# Designing a minibinder against a DUF3168 protein

Our target was a DUF3168 domain-containing protein from Sphaerisporangium.

Target sequence: MAVSAAAPAAPHTAAFTTALVAEDLAVDVGVAPEGAGWQGEPGQSAFVPYIVLFPSPGSTDGDLGDPNAYLDYETQATVVGATAGQVEQVMDKVKAALVGRQLAVAGRNSYRVQLGEGGRPITRDDTVQPPEYYASALFRLRTGPA

Starting binder: NRSEKRRERRRKAREAYEKFAEALQELMEEFEEDGDGDYEEFEERMEEALEEFRKGLRQVMRAFA

Folding the sequences together gives this model.
Amino acid sequence: MAVSAAAPAAPHTAAFTTALVAEDLAVDVGVAPEGAGWQGEPGQSAFVPYIVLFPSPGSTDGDLGDPNAYLDYETQATVVGATAGQVEQVMDKVKAALVGRQLAVAGRNSYRVQLGEGGRPITRDDTVQPPEYYASALFRLRTGPA
Amino acid sequence: NRSEKRRERRRKAREAYEKFAEALQELMEEFEEDGDGDYEEFEERMEEALEEFRKGLRQVMRAFA
């Protein structure tokens, strides 16, 4: 009854972060990346758009001999910008950097990243002044034993 | 030029991940050899490796901003 340990999710999150940074995008996990956003007074300075990843717990999958052989990893990516156009442009870059890619994940054999639900409409956040804009999309990556 | 900077950013980002991957591999091998390994110690060492990775990636983002 030997069963593989479930693969940790953290190396998958790190691989997503690496892929986005490699494509000149500002990203962090659960928080806005350091140095992104308004570069001075809000509304009167440049805005560096950014991405926040919100990983979900992965689920394992496998055959009858090893039910934990595969991990179905999933993360939400939320893009934040000063305008809806900025969000649209950055989300396009995020999708181009991730969808269809076999991300290198330590100790795993990666499938290709899939876009899950295509994302919610670009929304204005009026709780801050000046308002900021955001949109989210869901990305999935299945990995198996190397 | 922009092509050279983009290639260098990619290389540096991948280097940060590769260092993390090496640390993770060593940790996993140690844990597999010890069938009764301390999961609390494993998680602590994983967090340390991830923190070093995050620092490396933040440096890449700052250098090429």

Every structure and binding change here was predicted by computation, and none was observed in an experiment.

## 1. Arg9→Glu and Ala21→Glu

We begin with Arg9→Glu and Ala21→Glu, in the binder's first helix. If tested, this variant should come out far behind its parent, the starting design. Arg9 had formed a salt bridge with target Asp24 and a hydrogen bond to the backbone of target Val21, while binder Ala21 rested against target Ala106. No reliable bound structure emerged, but we can infer the trouble: one new negative charge would face another, and the second would face a nonpolar surface.

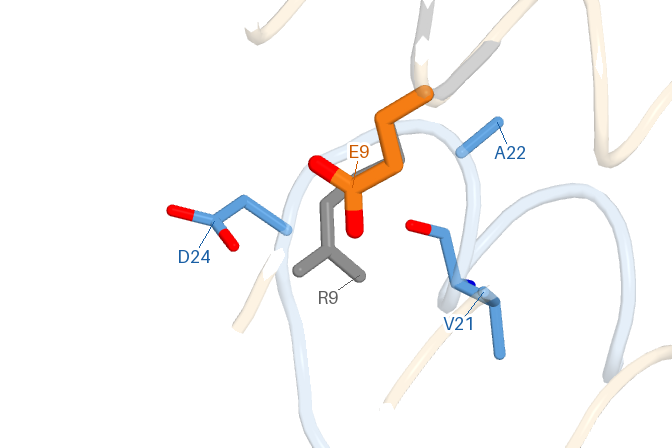
Arg9→Glu is laid onto the parent's pose, with the old side chain gray, the new one orange, and target Val21, Ala22 and Asp24 blue. Dashes in these pictures mark polar contacts in a single prediction; the description keeps to bonds found in a majority of the models.

## 2. Phe20→Met and Phe53→Thr

With Phe20→Met and Phe53→Thr, the variant was predicted to be a much weaker binder. Phe20 had covered target Pro11, and Phe53, on the second helix, had covered target Ala14. Broad rings suit such compact nonpolar residues, and losing them plausibly left gaps, although the new contacts could not be established.

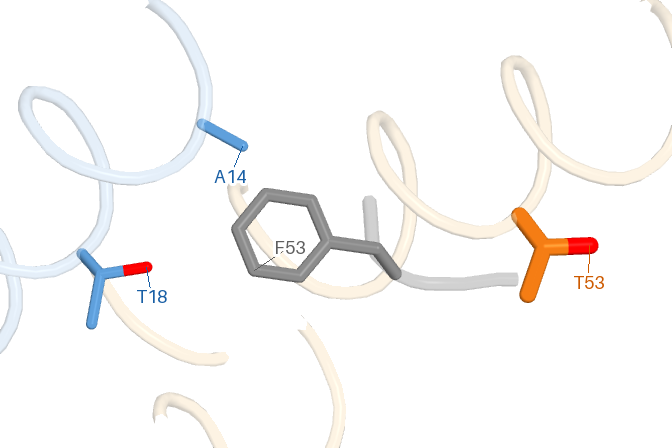
Phe53→Thr is overlaid on the parent's pose beside target Ala14 and Thr18.

## 3. Arg9→Ala and Arg14→His

Relative to the parent, Arg9→Ala with Arg14→His seemed in the modelling to strongly disfavor complex formation, and the binder's placement became uncertain. Alanine could not replace Arg9's salt bridge to target Asp24. Since Arg14 had only grazed target Thr18, position 9 was the likelier culprit.

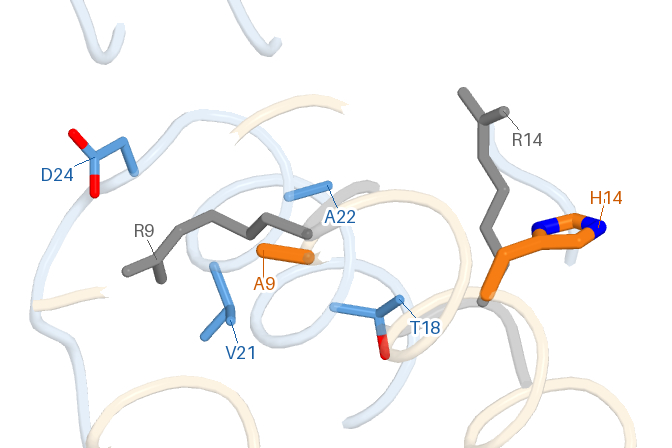
Arg9→Ala and Arg14→His appear on the parent's pose with target Thr18, Val21, Ala22 and Asp24.

## 4. Phe20→Leu and Leu50→Ile

Next came Phe20→Leu and Leu50→Ile, and the predicted grip on the target was far looser. The original residues had lain against target Pro11 and Ala10, respectively. Notice that both replacements were still hydrophobic. That suggested shape mattered on this patch, though there was no dependable structure to confirm it.

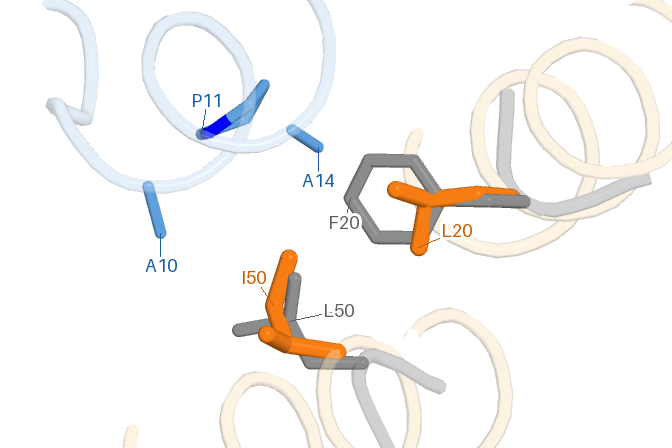
Leu50→Ile and Phe20→Leu are shown with target Ala10, Pro11 and Ala14.

## 5. Arg9→Gln and Phe20→Tyr

Following Arg9→Gln and Phe20→Tyr, the binder was expected to bind much less tightly, with no clear docking arrangement. Glutamine can donate hydrogen bonds but has no charge to offer target Asp24. Tyrosine kept the ring that had met target Pro11, yet added a hydroxyl that might be costly to bury. Either could have been responsible.

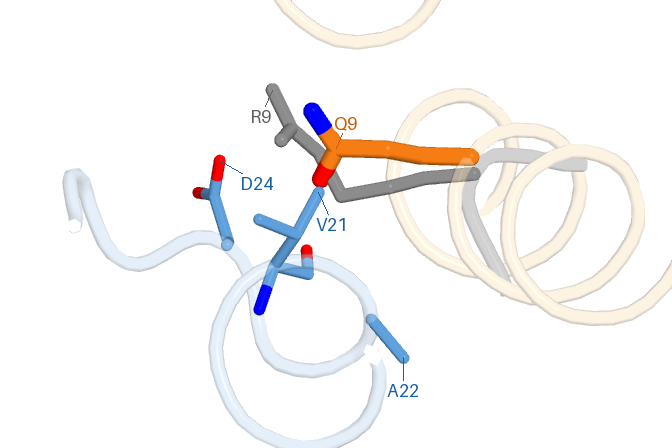
Arg9→Gln is superimposed on the parent's pose near target Val21, Ala22 and Asp24.

## 6. Arg6→Lys and Phe20→Leu

Put to the test, Arg6→Lys with Phe20→Leu should finish far behind the parent. Its bound position was unresolved. Arg6 had made no lasting target contact, and lysine preserved its charge, so suspicion fell on losing the flat Phe20 ring against target Pro11.

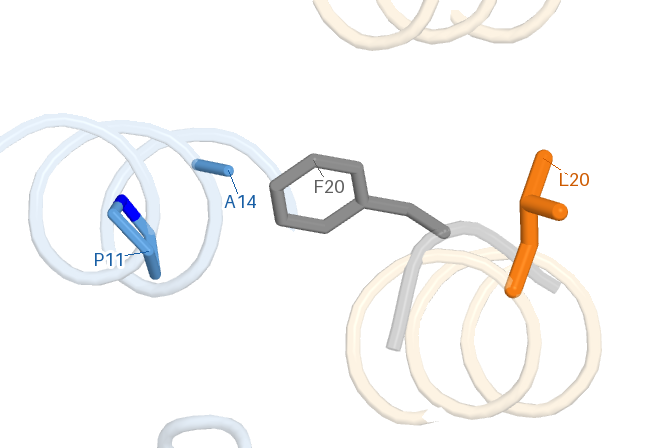
Phe20→Leu is placed on the parent's pose next to target Pro11 and Ala14.

## 7. Arg9→Lys, Phe31→His and Arg54→Leu

The variant combining Arg9→Lys, Phe31→His and Arg54→Leu was computed to be a stronger binder. Lys9 kept the salt bridge to target Asp24 but lost the hydrogen bond to target Val21, suggesting that charge was what counted. Position 31 stayed out of the interface. Leu54 settled against target Val29, a natural hydrophobic partner, where arginine had made no lasting contact.

Elsewhere, binder Arg10 gained a hydrogen bond to the backbone of target Ala22, and binder Phe20 and Met46 reached target Ala10. Binder Ala13, Tyr17 and Ala21 lost touch with target Ala22, Val105 and Ala106, respectively. We cannot credit any single mutation, and all three went into the new parent.

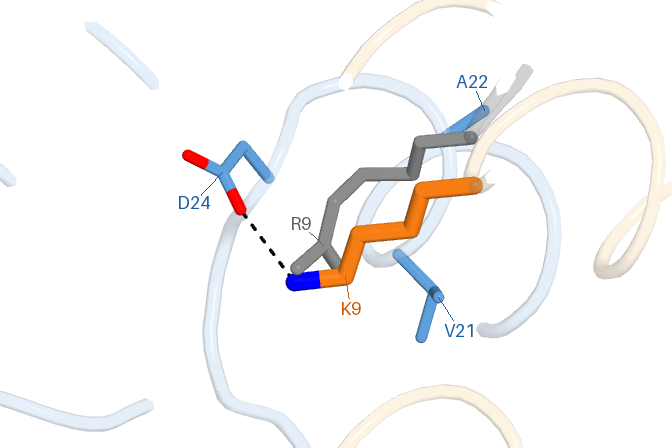
Arg9→Lys is shown with target Val21, Ala22 and Asp24.

## 8. Arg10→Gln and Leu54→Phe

Against that new parent, Arg10→Gln with Leu54→Phe was predicted to disfavor the complex heavily. Gln10 still touched target Ala22, but the backbone hydrogen bond there and the salt bridge to target Glu23 were gone. Phe54 reached target Thr17 as well as Val29, and binder Tyr17 regained target Val105. However, binder Phe20 and Met46 slipped off target Ala10, and Leu50 off target Ala14. The lost charge, a shift forced by the bulkier ring, or both could explain the result.

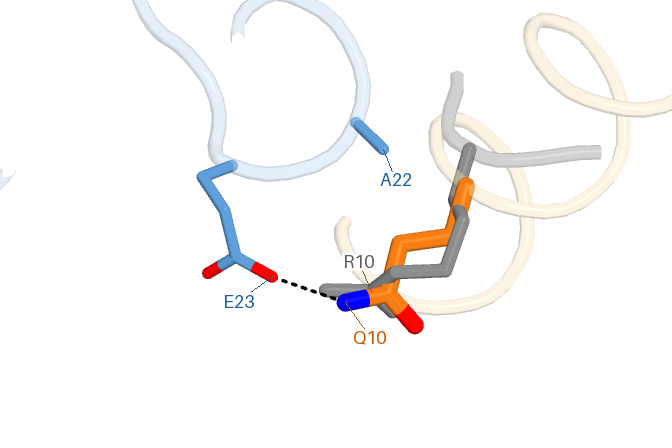
Arg10→Gln is drawn beside target Ala22 and Glu23.

## 9. Phe20→Ile and Met61→Asn

With Phe20→Ile and Met61→Asn, the modelled grip was much looser, and no convincing complex emerged. Phe20 had spanned target Ala10, Pro11 and Ala14, while Met61, late in the second helix, had lain against target Val21 and Ala26. Branched isoleucine and short, polar asparagine probably covered these nonpolar patches poorly.

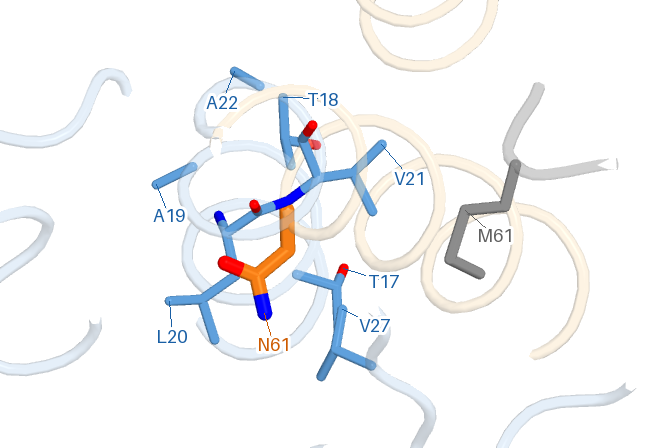
Met61→Asn is laid onto the parent's pose, with target residues including Thr17, Thr18, Val21 and Val27.

## 10. Lys9→His and Arg10→Phe

After Lys9→His and Arg10→Phe, the design was expected to bind far less tightly. The parent's residues had paired with target Asp24 and Glu23. Histidine is mostly uncharged at neutral pH and phenylalanine is nonpolar, so those acids presumably lost their partners, though the variant could not be placed reliably.

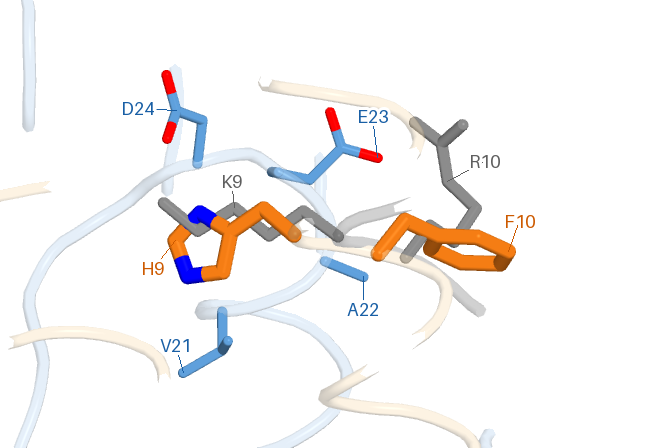
Arg10→Phe and Lys9→His appear with target Val21, Ala22, Glu23 and Asp24.

## 11. Tyr17→Gly, Met28→Gln and Glu44→Arg

Now take Tyr17→Gly, Met28→Gln and Glu44→Arg. In a test, this variant should trail the parent by a wide margin. It gave no trustworthy structure, so consider what was removed. Tyr17 had hydrogen-bonded to the backbones of target Pro11 and Ala106 while nestling among target Ala14, Ala15 and Thr18. Met28 had merely brushed target Pro8, and Glu44 had no regular target partner, making the tyrosine the likeliest loss to matter.

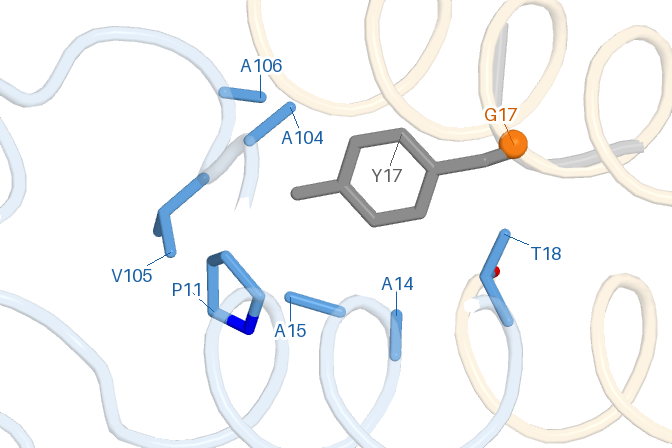
Tyr17→Gly is shown among target Pro11, Ala14, Ala15, Thr18 and Ala104 through Ala106.

## 12. Leu24→Phe and Arg58→Val

Leu24→Phe with Arg58→Val made a much weaker predicted binder. Phe24 kept leucine's contact with target Pro11 and added Pro8. But Arg58 had formed a salt bridge with target Asp28, and valine only skimmed that residue and target Glu34. Binder Leu54 gained target Thr17, while Leu50 lost target Ala10. Perhaps the extra packing could not repay the lost salt bridge, or the larger ring unsettled its neighbors.

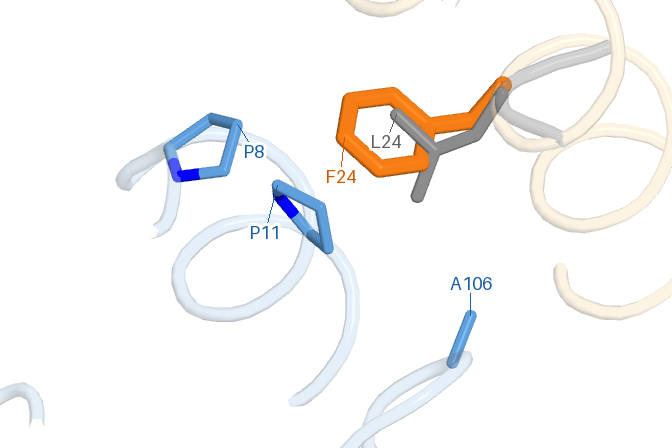
Leu24→Phe is drawn with target Pro8 and Pro11.

## 13. Gln25→Glu and Phe53→His

Compared with the parent, Gln25→Glu with Phe53→His appeared in the predictions to favor complex formation. Position 25 made no sustained target contact either way. His53 kept a ring against target Ala14 and added hydrogen bonds to that residue's backbone and to target Thr18. Histidine could thus offer polar atoms along with a flat ring, which the earlier threonine had lacked. That is a plausible explanation, though the mutation was never tried alone.

Binder Ala13, Leu54 and Leu57 also picked up target Ala22, Thr17 and Thr18, respectively, while Arg10 lost its hydrogen bond to target Ala22 and Phe20 left target Ala10. Both mutations were carried forward.

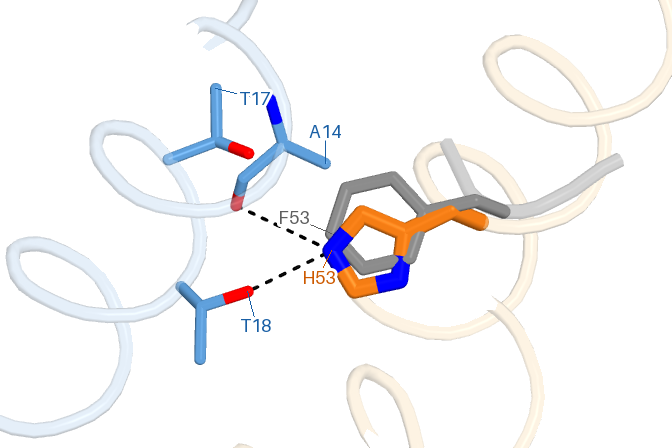
Phe53→His is shown beside target Ala14, Thr17 and Thr18.

## 14. Arg6→Ala, Tyr17→Glu and Met61→Phe

The variant with Arg6→Ala, Tyr17→Glu and Met61→Phe had a far looser computed hold, and no well-defined position on the target. In this parent, Arg6 had a salt bridge to target Asp24, which alanine could not make. Glu17 would put a charge in the largely nonpolar site around target Ala14, Ala15 and Val105, and rigid Phe61 might fit target Val21 and Ala26 less well than flexible methionine. Any of these could have contributed.

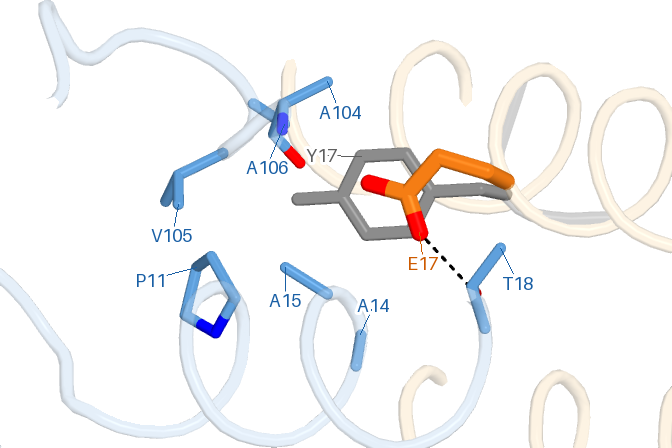
Tyr17→Glu appears among target Pro11, Ala14, Ala15, Thr18 and Ala104 through Ala106.

## 15. Phe20→Met, Leu24→Pro and Leu54→Phe

Following Phe20→Met, Leu24→Pro and Leu54→Phe, binding was predicted to be much less tight, with the geometry left in doubt. Phe20 and Leu24 had shared target Pro11, and Leu54 had met target Thr17 and Val29. Besides reshaping both patches, the variant put proline inside the first helix, where its missing backbone amide hydrogen could disturb the fold.

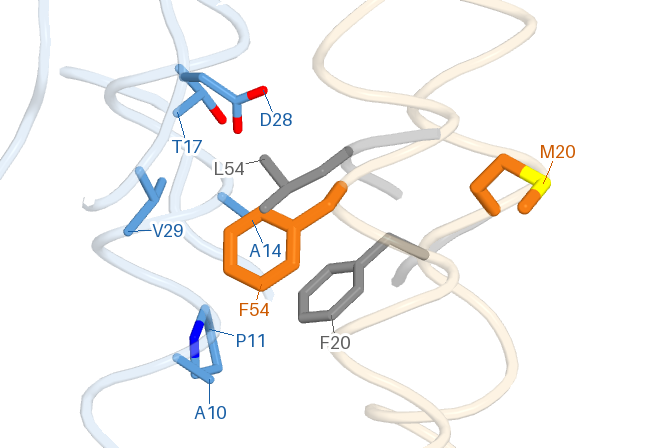
Leu54→Phe and Phe20→Met are overlaid on the parent's pose with target Ala10, Pro11, Ala14, Thr17, Asp28 and Val29.

## 16. Leu24→Ile and Leu57→Trp

Were Leu24→Ile with Leu57→Trp tested, it should fall far short of the parent. Leu57 had fitted against target Thr17, Thr18 and Val21, where tryptophan may have been too large. Isoleucine, which branches closer to the backbone, may also have altered position 24's fit against target Pro11. No credible structure was available to separate these possibilities.

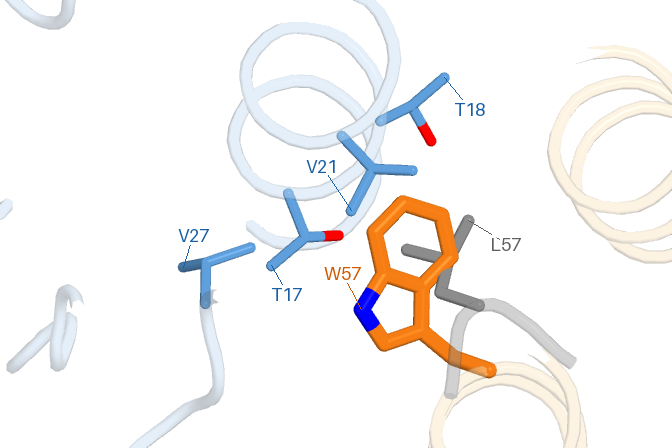
Leu57→Trp is drawn with target Thr17, Thr18, Val21 and Val27.

## 17. Tyr17→Leu and Leu24→Ala

The variant carrying Tyr17→Leu and Leu24→Ala was modelled as a far weaker binder, without a settled binding mode. Leucine's side chain could not reproduce tyrosine's hydrogen bonds to the target backbone, and Ala24 would have less reach toward target Pro11. Staying nonpolar was apparently not enough.

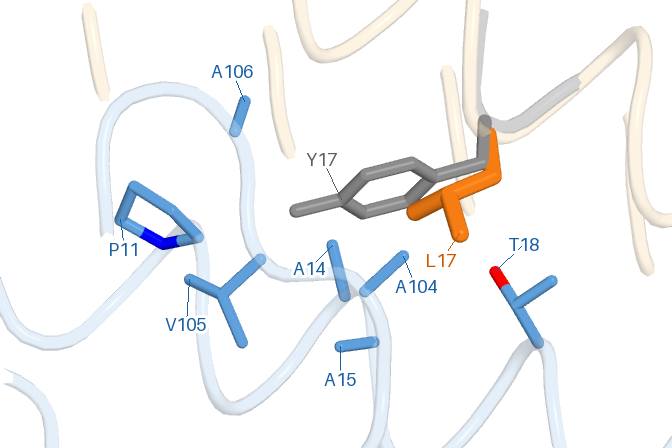
Tyr17→Leu is set on the parent's pose among target Pro11, Ala14, Ala15, Thr18 and Ala104 through Ala106.

## 18. Arg14→Glu and Ala23→Thr

Relative to the parent, Arg14→Glu with Ala23→Thr was predicted to favor complex formation, and both mutations were kept. Position 14 only grazed target Thr18 before and after, position 23 stayed out of the interface, and binder His53 lost its hydrogen bond to the backbone of target Ala14. The contacts did not explain this gain.

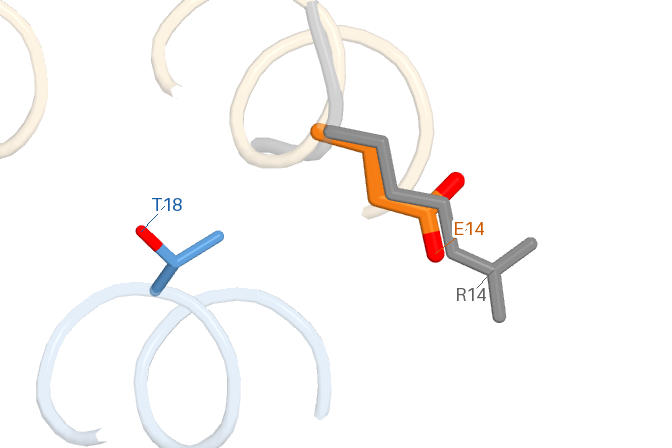
Arg14→Glu is shown beside target Thr18.

## The resulting design

Variant 18 was the best overall, with predicted binding far better than at the start. It carried Arg9→Lys, Arg14→Glu, Ala23→Thr, Gln25→Glu, Phe31→His, Phe53→His and Arg54→Leu, and its interface was modelled with confidence.

Final binder: NRSEKRREKRRKAEEAYEKFAETLEELMEEHEEDGDGDYEEFEERMEEALEEHLKGLRQVMRAFA

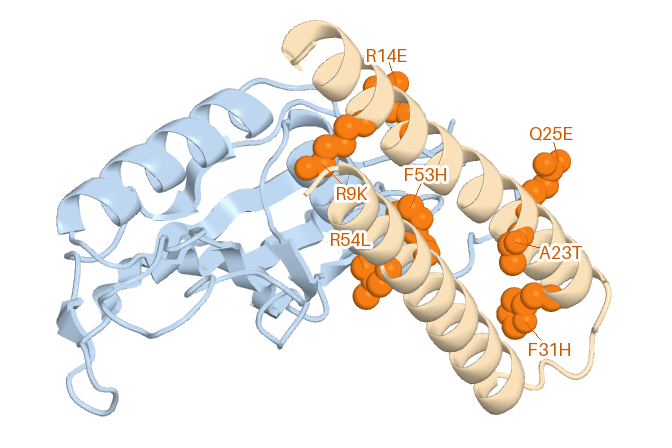
The whole final complex shows the target in pale blue and the binder in pale orange, with side chains that differ from the start as orange spheres.

## What this target wants

So what should you take away? The predictions favored two binder helices fitted closely along the target helix running from Ala10 to Glu23. On the first, they favored Tyr17, combining ring packing with hydrogen bonds to the backbones of target Pro11 and Ala106, and Phe20 and Leu24 over target Pro11. On the second, Met46, Leu50, Leu54, Leu57 and Met61 supplied medium-sized nonpolar side chains, while His53 offered a ring to target Ala14 and a hydrogen bond to target Thr18.

Around that core, the predictions favored positive charges facing the target's acids: binder Arg6 and Lys9 with Asp24, Arg10 with Glu23, and Arg58 with Asp28. Binder Arg62 likewise paired with target Glu34, though it was never varied.

Because mutations always came in groups, advice on any one position is an inference. With that caution, the predictions argued against removing the positive charge at binder positions 9, 10 or 58, replacing Tyr17 or Phe20, exchanging Leu24 or Met61, or putting large rings at 54 or 57. They favored keeping the core's shape, with polar groups where the target offered them a partner.